# Minibinder variants against NADH-quinone oxidoreductase subunit C

The target is NADH-quinone oxidoreductase subunit C from the TACK group.

Target sequence: MKEEEVVSKLKETFGDKVSEFKIAPRRVYFYTPPEHYREVVRFLVEKLGFVHIQTITSTDLGKEIEIMPHLGRGLTVSIRTRIAKDKPAVDSIVDIIPGASFHEREVHDMLGVEFKGNPNLNRILLPEDWPKGVYPLRREAQPTPPKSIRGDGDEC

Starting minibinder: GRRRYRIDIEMREYEFPGKRYLLIITRVYDEDGNELSKEYELYRYDYDDGEFKLVNYVYYEFEQ

Predicted structure:
Amino acid sequence: MKEEEVVSKLKETFGDKVSEFKIAPRRVYFYTPPEHYREVVRFLVEKLGFVHIQTITSTDLGKEIEIMPHLGRGLTVSIRTRIAKDKPAVDSIVDIIPGASFHEREVHDMLGVEFKGNPNLNRILLPEDWPKGVYPLRREAQPTPPKSIRGDGDEC
Amino acid sequence: GRRRYRIDIEMREYEFPGKRYLLIITRVYDEDGNELSKEYELYRYDYDDGEFKLVNYVYYEFEQ
């Protein structure tokens, strides 16, 4: 299935519920509102065969948190959705894609997102004595800019 | 088979009353920008010993 065909099928099925399309080689990005997120993911998995989850990435945008699962079928489709940071909740997709379980736990732990319907959102990283309501990857949790180091490597 | 990859290491410090943490996040990417793996190391400062000690570790490897 080609990138343009995926975009066509999404637009035909969801109309204005899907937007902000970007096509790159072997990648399609688009936006859907959080109230349609789960049904759009279900369509991609069950009707278009994107059954592999690579990750769920998430970003604190200030007033919103962006959640973006990346689904694969030889081509990657990345579904952006944005939720209010003061009420960060979206429906879980673990019953559709069981491999999403770790990723949802990660986002829940690091950014405080509620995944409605996930039966197991136990912590993966933060200890019991971590301050309640403090999420390490949110902008407000870090009083100074983080330090970053970039390097290259080879694998034989 | 040779592949090139990029490694990003990010360090974040957190200071709360009576508690200090250090979080180290390591991400590995392939040449196309796909994330290959992610590693979290969380350290807590031990005031009795005067050093950060590892209290949790998470490693995840993404399938292509």
């Amino acid at each position: 299935m080609k990138e343009e065909e995926v975009v066509s099928k999404l637009k035909e099925t969801f109309g204005d519920k899907v937007s902000e399309f970007k096509i790159a080689p072997r990648r399609v990005y688009f936006y859907t509102p959080p109230e349609h997120y789960r049904e759009v993911v279900r369509f991609l998995v069950e009707k278009l065969g994107f059954v592999h989850i690579q990750t769920i990435t998430s970003t604190d945008l200030g007033k919103e948190i962006e959640i973006m699962p990346h689904l694969g079928r030889g081509l990657t489709v990345s579904i952006r959705t944005r939720i209010a940071k003061d009420k960060p909740a979206v429906d879980s997709i673990v019953d559709i894609i069981p491999g999403a379980s770790f990723h949802e736990r990660e986002v829940h732990d690091m950014l405080g997102v509620e995944f409605k319907g996930n039966p197991n959102l136990n912590r993966i990283l933060l200890p019991e004595d971590w301050p309640k309501g403090v999420y390490p990857l949110r902008r407000e949790a870090q009083p100074t800019p983080p330090k970053s180091i970039r390097g290259d490597g080879d694998e034989c | 088979g040779r592949r090139r990859y990029r490694i990003d290491i990010e360090m974040r410090e957190y200071e709360f009353p009576g508690k200090r943490y250090l979080l180290i996040i390591t991400r590995v990417y392939d040449e196309d920008g796909n994330e290959l793996s992610k590693e979290y190391e969380l350290y807590r400062y031990d005031y009795d010993d005067g050093e950060f000690k590892l209290v949790n570790y998470v490693y995840y490897e993404f399938e292509q």

All structures, and all calls on whether a mutation strengthens, weakens or maintains binding, are computed rather than measured.

## 1. Valine 58 to leucine

Mutating the binder's valine 58 to leucine is predicted to improve binding, and this variant becomes the template for the next step. In the binder's fourth strand, Val58 rests against the target's Phe102 and Leu125, whereas Leu58 keeps Phe102 and meets Ile124 instead. Elsewhere, binder Phe62 gains target Gln54 and binder Leu42 loses target Leu125. The longer side chain probably fits this hydrophobic patch more closely.

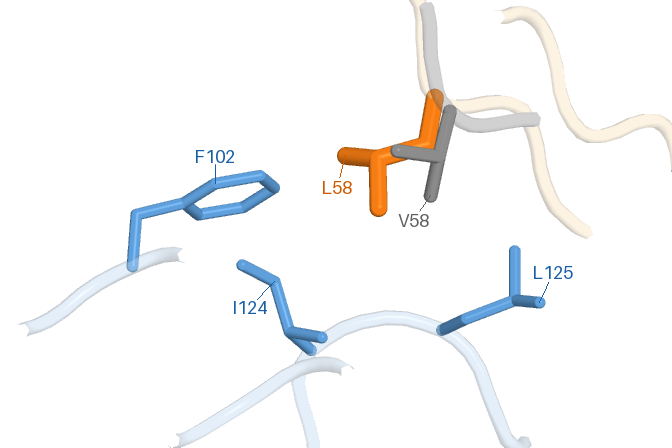
Valine 58 (old side chain, gray) to leucine (new side chain, orange), with the target's Phe102, Ile124 and Leu125 in blue. Each close-up shows one of several predicted models, with close polar atoms joined by dashes; the text goes by what most predictions agree on, which may be fewer bonds.

## 2. Tyrosine 14 to phenylalanine

With tyrosine 14 changed to phenylalanine, predicted binding is about the same, so the template stays. Tyr14, in the first strand, lies against the target's Trp130, Pro136 and Ala141 and hydrogen-bonds to the Pro136 backbone. Phenylalanine gives up that bond but keeps the packing and adds target Gln142. Binder Tyr5 also settles against target Gly153, while binder Arg4 loses its salt bridge to target Asp154. The ring seems to matter more than the hydroxyl.

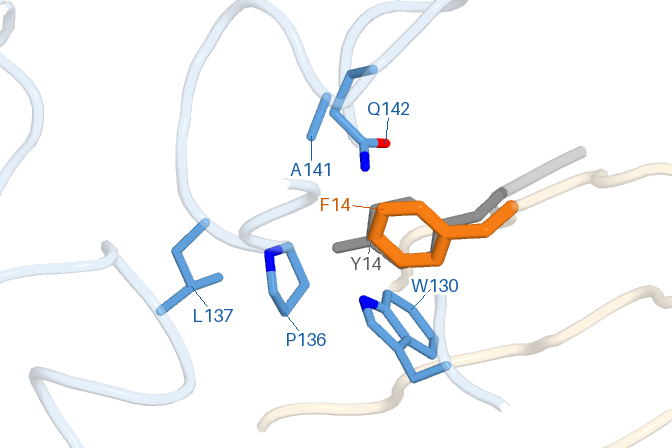
Tyrosine 14 to phenylalanine, with the target's Trp130, Pro136, Ala141 and Gln142.

## 3. Tyrosine 14 to leucine

The tyrosine 14 to leucine variant is predicted to bind far worse and is dropped. The binder adopts a different pose, with Leu14 against the target's Ile124 and Leu125 in place of Trp130, Pro136 and Ala141. A smaller, branched side chain apparently cannot stand in for the flat ring that helps hold the original arrangement.

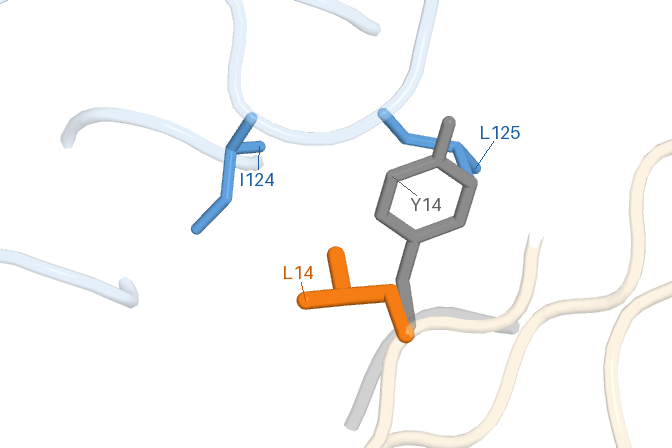
Tyrosine 14 to leucine, with the old binder laid onto the new pose beside the target's Ile124 and Leu125.

## 4. Lysine 38 to arginine and arginine 44 to lysine

Together, lysine 38 to arginine and arginine 44 to lysine give a design that is predicted to bind better, and both enter the template. These positions are in the third strand. Arg38 retains the salt bridge to target Glu106, lies along that side chain and adds a hydrogen bond to target Thr55. Lys44 pairs with target Asp129 just as arginine does, and binder Phe62 loses target Gln54.

Arginine's broad guanidinium group can serve several partners at once, which may help at position 38. Neither mutation is tested alone, however, so the gain belongs to the pair.

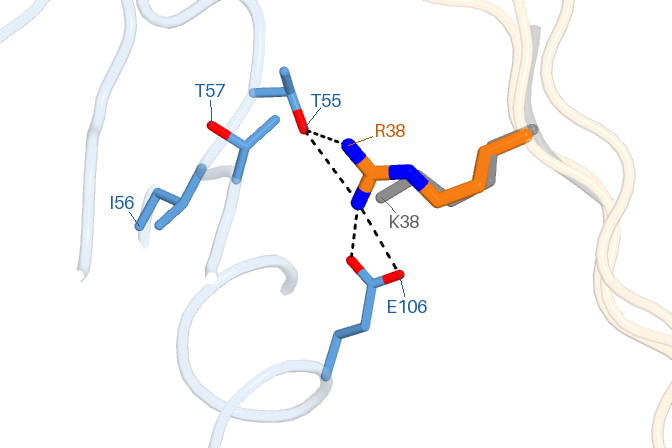
Lysine 38 to arginine, with the target's Thr55, Ile56, Thr57 and Glu106.

## 5. Tyrosine 5 to lysine and tyrosine 14 to isoleucine

This step combines tyrosine 5 to lysine with tyrosine 14 to isoleucine, and the result is predicted to bind far worse. Neither is kept. In the first strand, Tyr5 pairs its backbone with target Gly153 and leans on Gly153 and Glu155, but Lys5 has no lasting contact. Ile14 holds on to target Trp130 alone, although binder Leu23 now meets target Pro136. Both weaker strand pairing and the missing ring at position 14 could contribute.

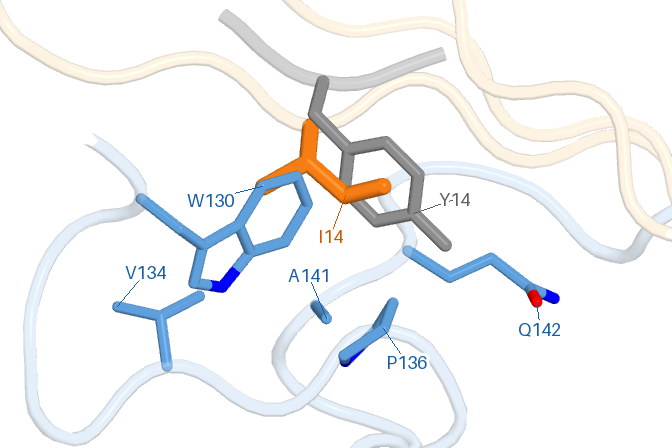
Tyrosine 14 to isoleucine, with the target's Trp130, Val134, Pro136, Ala141 and Gln142.

## 6. Methionine 11 to isoleucine

Changing methionine 11 to isoleucine leaves predicted binding essentially unchanged, and the template keeps methionine. This first-strand position hydrogen-bonds to target Lys147 backbone to backbone, which either residue can do. Binder Phe62 regains target Gln54 without evident benefit.

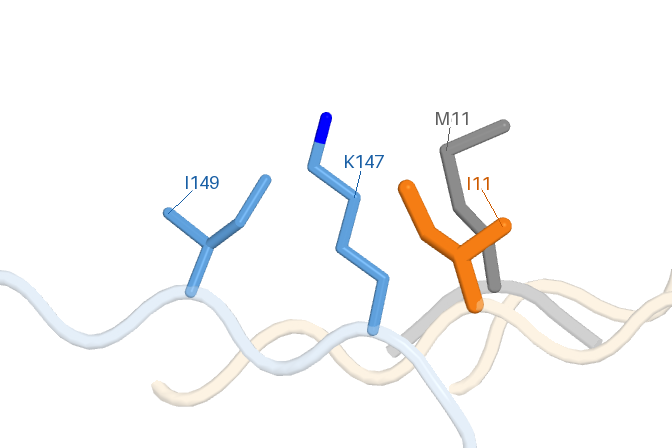
Methionine 11 to isoleucine, with the target's Lys147 and Ile149.

## 7. Glutamate 10 to tyrosine and phenylalanine 16 to isoleucine

A variant carrying glutamate 10 to tyrosine and phenylalanine 16 to isoleucine is predicted to bind far worse and is set aside. In the template's first strand, Glu10 touches target Pro146, and Phe16 nestles among the target's Trp130, Pro131 and Val134. The variant cannot be placed reliably on the target, so its contacts are unknown. Losing an aromatic ring beside Trp130 is a plausible cause, but its effect cannot be separated from that of Tyr10.

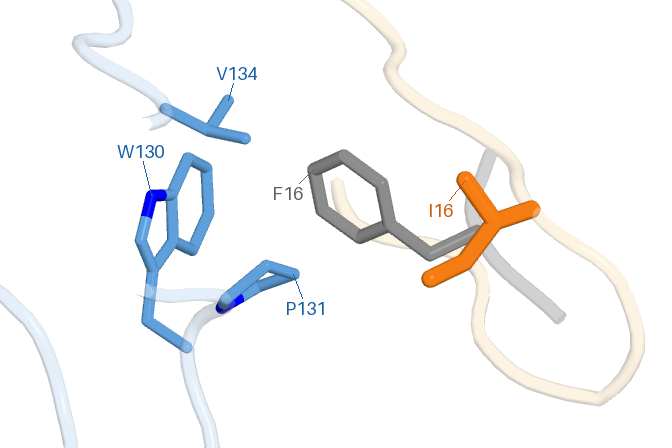
Phenylalanine 16 to isoleucine, with the variant laid onto the earlier pose beside the target's Trp130, Pro131 and Val134.

## 8. Arginine 3 to histidine and isoleucine 9 to tyrosine

Predicted binding holds level when arginine 3 to histidine is paired with isoleucine 9 to tyrosine, so neither is carried forward. Both are in the first strand. Either residue at position 3 only grazes the target's Gly153, Asp154 and Glu155. Tyr9 preserves the backbone hydrogen bond to target Ile149 and adds packing against it, while binder Phe62 picks up target Gln54. The backbone pairing may be what counts here, since the added contacts bring no clear gain.

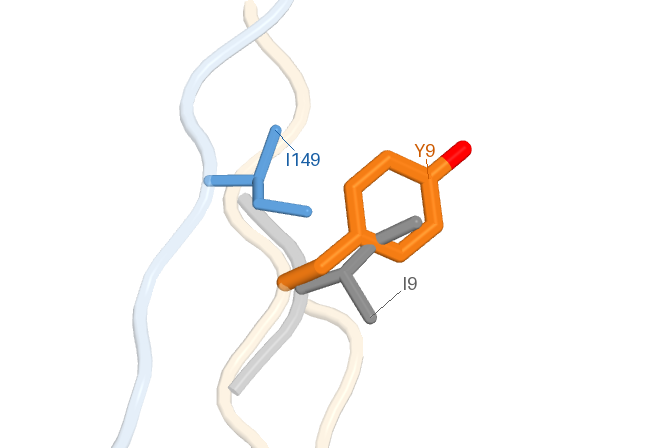
Isoleucine 9 to tyrosine, with the target's Ile149.

## 9. Tyrosine 14 to methionine

After mutation of tyrosine 14 to methionine, the design is predicted to bind far worse, and Tyr14 stays. As with leucine, the pose changes, and residue 14 leaves the target's Trp130, Pro136 and Ala141 for Ile124 and Leu125. A flexible hydrophobic chain fares much like a branched one, which suggests that this site needs an aromatic ring.

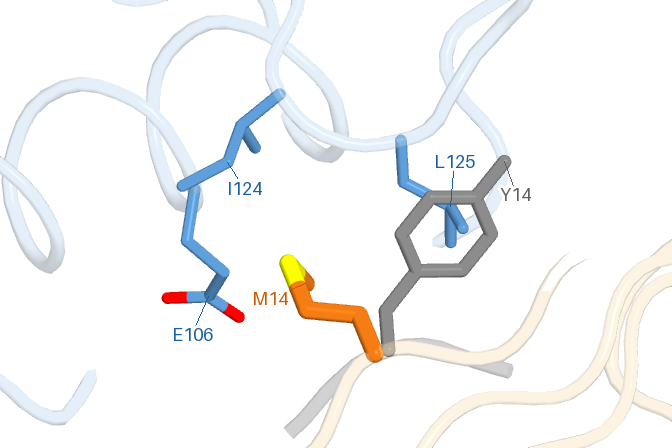
Tyrosine 14 to methionine, with the old binder laid onto the new pose beside the target's Glu106, Ile124 and Leu125.

## 10. Glutamate 13 to arginine and asparagine 34 to serine

Glutamate 13 to arginine plus asparagine 34 to serine yields a variant predicted to bind far worse, and both are discarded. In the template, first-strand Glu13 brushes target Gln142, and Asn34, in a loop, hydrogen-bonds to target Arg27. Neither replacement keeps a stable contact, and the binder shifts on the target. The charge reversal, the shorter reach of serine or both may be responsible.

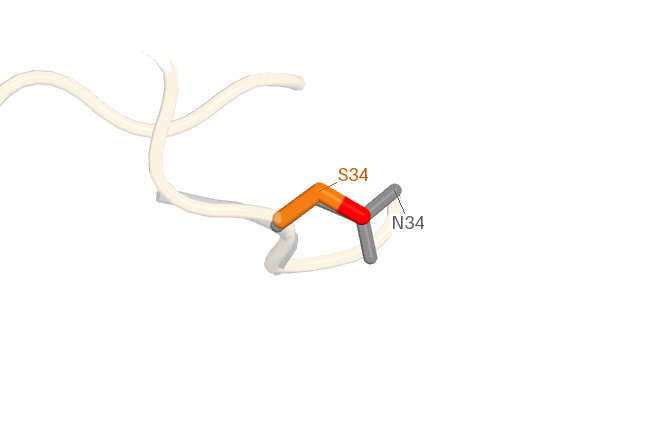
Asparagine 34 to serine, with the old binder laid onto the new pose and no target residue near enough to draw.

## 11. Leucine 23 to valine

Shortening leucine 23 to valine gives a design predicted to bind worse, so leucine remains. From the second strand, Leu23 lightly contacts the target's Met110, Leu125 and Pro136. Valine has no persistent contact with them, and the return of binder Phe62 to target Gln54 does not compensate. Leucine probably fills space between these nonpolar residues that valine leaves open.

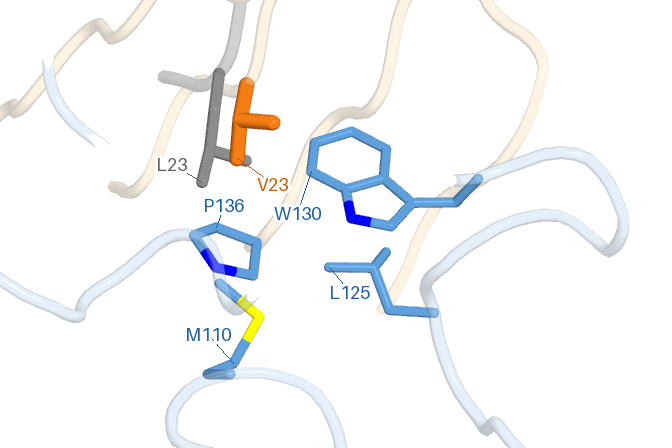
Leucine 23 to valine, with the target's Met110, Leu125, Trp130 and Pro136.

## 12. Aspartate 8 to serine

The aspartate 8 to serine variant is predicted to bind about as well as the template and is not adopted. Asp8, in the first strand, forms a salt bridge with target Arg150, whereas serine only skims target Ile149. Meanwhile, binder Arg38 gains a hydrogen bond to the backbone of target Ile56, and binder Phe62 meets target Gln54. Either the salt bridge is worth little or these gains offset its loss.

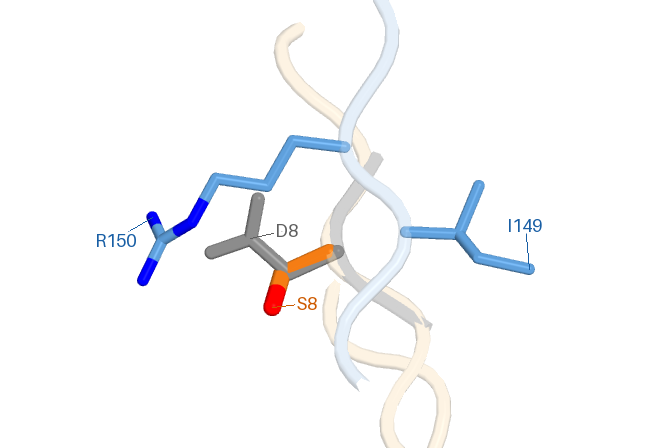
Aspartate 8 to serine, with the target's Ile149 and Arg150.

## 13. Tyrosine 60 to methionine

With tyrosine 60 mutated to methionine, the design is predicted to bind better and becomes the template. Tyr60, in the fourth strand, sits against Phe102 in a target helix. Met60 keeps that contact and also reaches target Glu106. Elsewhere, binder Asn34 gains a hydrogen bond to target Thr76, binder Arg38 gains one to the target's Ile56 backbone, and binder Phe62 meets target Gln54. Binder Ile25 loses target Leu137.

A slim, flexible side chain may follow the helix surface better than a rigid ring and let neighboring residues settle.

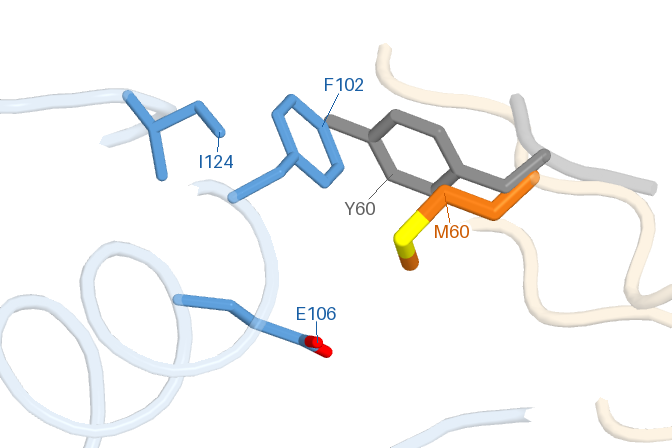
Tyrosine 60 to methionine, with the target's Phe102, Glu106 and Ile124.

## 14. Tyrosine 14 to phenylalanine

On this template, tyrosine 14 to phenylalanine again makes little difference to predicted binding, and tyrosine is retained. Both rings contact the target's Trp130, Pro136, Ala141 and Gln142. The hydrogen bond to the Pro136 backbone disappears, as does the one from binder Asn34 to target Thr76. This supports the inference that ring packing does most of the work at position 14.

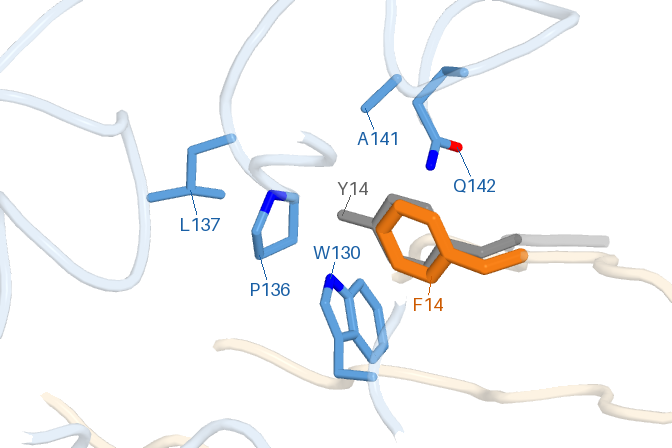
Tyrosine 14 to phenylalanine, with the target's Trp130, Pro136, Leu137, Ala141 and Gln142.

## 15. Asparagine 34 to phenylalanine

Mutating asparagine 34 to phenylalanine is predicted to be roughly neutral for binding, leaving the template as it is. The loop residue trades hydrogen bonds with the target's Arg27 and Thr76 for packing against Arg27. Binder Arg2 also loses its packing and salt bridge with target Asp154. Aromatic rings often sit well against arginine, which may compensate, or the lost bonds may simply contribute little.

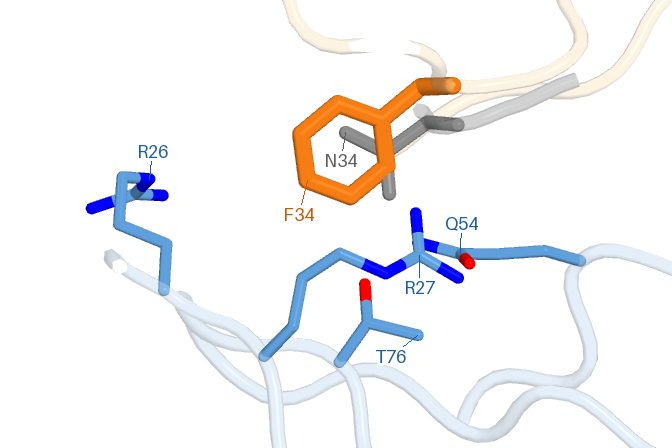
Asparagine 34 to phenylalanine, with the target's Arg26, Arg27, Gln54 and Thr76.

## 16. Methionine 11 to leucine

Methionine 11 to leucine produces no appreciable change in predicted binding and is not kept. The backbone hydrogen bond to target Lys147 persists, as expected for an interaction that does not use the side chain.

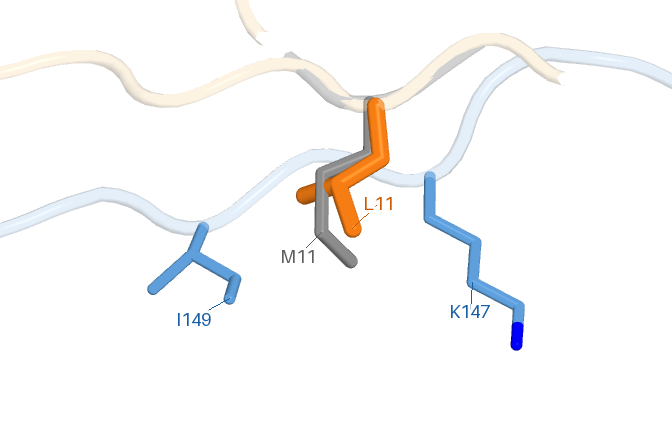
Methionine 11 to leucine, with the target's Lys147 and Ile149.

## 17. Methionine 11 to isoleucine

Tried with Met60 in place, methionine 11 to isoleucine gives a variant predicted to bind about equally well, and the template is unchanged. Backbone pairing with target Lys147 is again intact. Methionine, leucine and isoleucine appear interchangeable here.

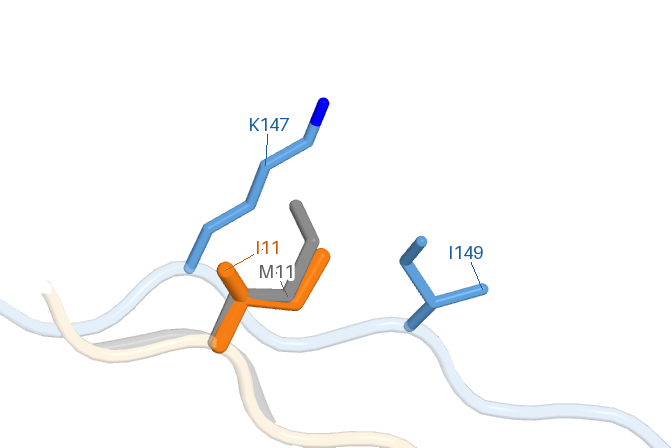
Methionine 11 to isoleucine, beside the target's Lys147 and Ile149.

## The resulting design

The best design in the series is the template from step 13, which is predicted to bind far better than the start and has a confidently modelled interface. It carries valine 58 to leucine, lysine 38 to arginine, arginine 44 to lysine and tyrosine 60 to methionine.

Final sequence: GRRRYRIDIEMREYEFPGKRYLLIITRVYDEDGNELSREYELYKYDYDDGEFKLVNYLYMEFEQ

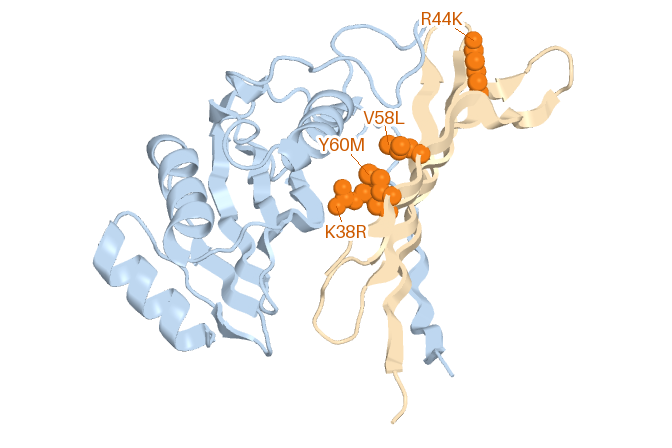
The whole final complex, with the target in pale blue, the binder in pale orange and the side chains that differ from the start as orange spheres.

## What the target wants from a binder

The predictions favor a first strand that pairs with the target's strand from Lys147 to Glu155, using the backbone of binder positions 3, 5, 7, 9 and 11. The side-chain changes tried at positions 3, 8, 9 and 11 are tolerated. Further along, the predictions favor aromatic rings against the target loop around Trp130 and Pro136: tyrosine or phenylalanine at binder position 14 and, less certainly, phenylalanine at 16.

On the target surface formed by Phe102, Met110, Ile124 and Leu125, the favored side chains are hydrophobic and long enough to reach. Leucine outranks valine at binder positions 23 and 58, and flexible methionine outranks tyrosine at 60. The target's acidic residues have polar partners in the best model, with binder Arg38 and Tyr40 at Glu106, and binder Lys44 and Tyr21 at Asp129. Arg38 and Lys44 are supported only as a pair, and those two tyrosines are never varied.

The predictions argue against aliphatic residues at binder position 14 and against shortening Leu23. They also disfavor the binder combinations Lys5 with Ile14, Tyr10 with Ile16, and Arg13 with Ser34, although each mutation's share of those losses is unresolved.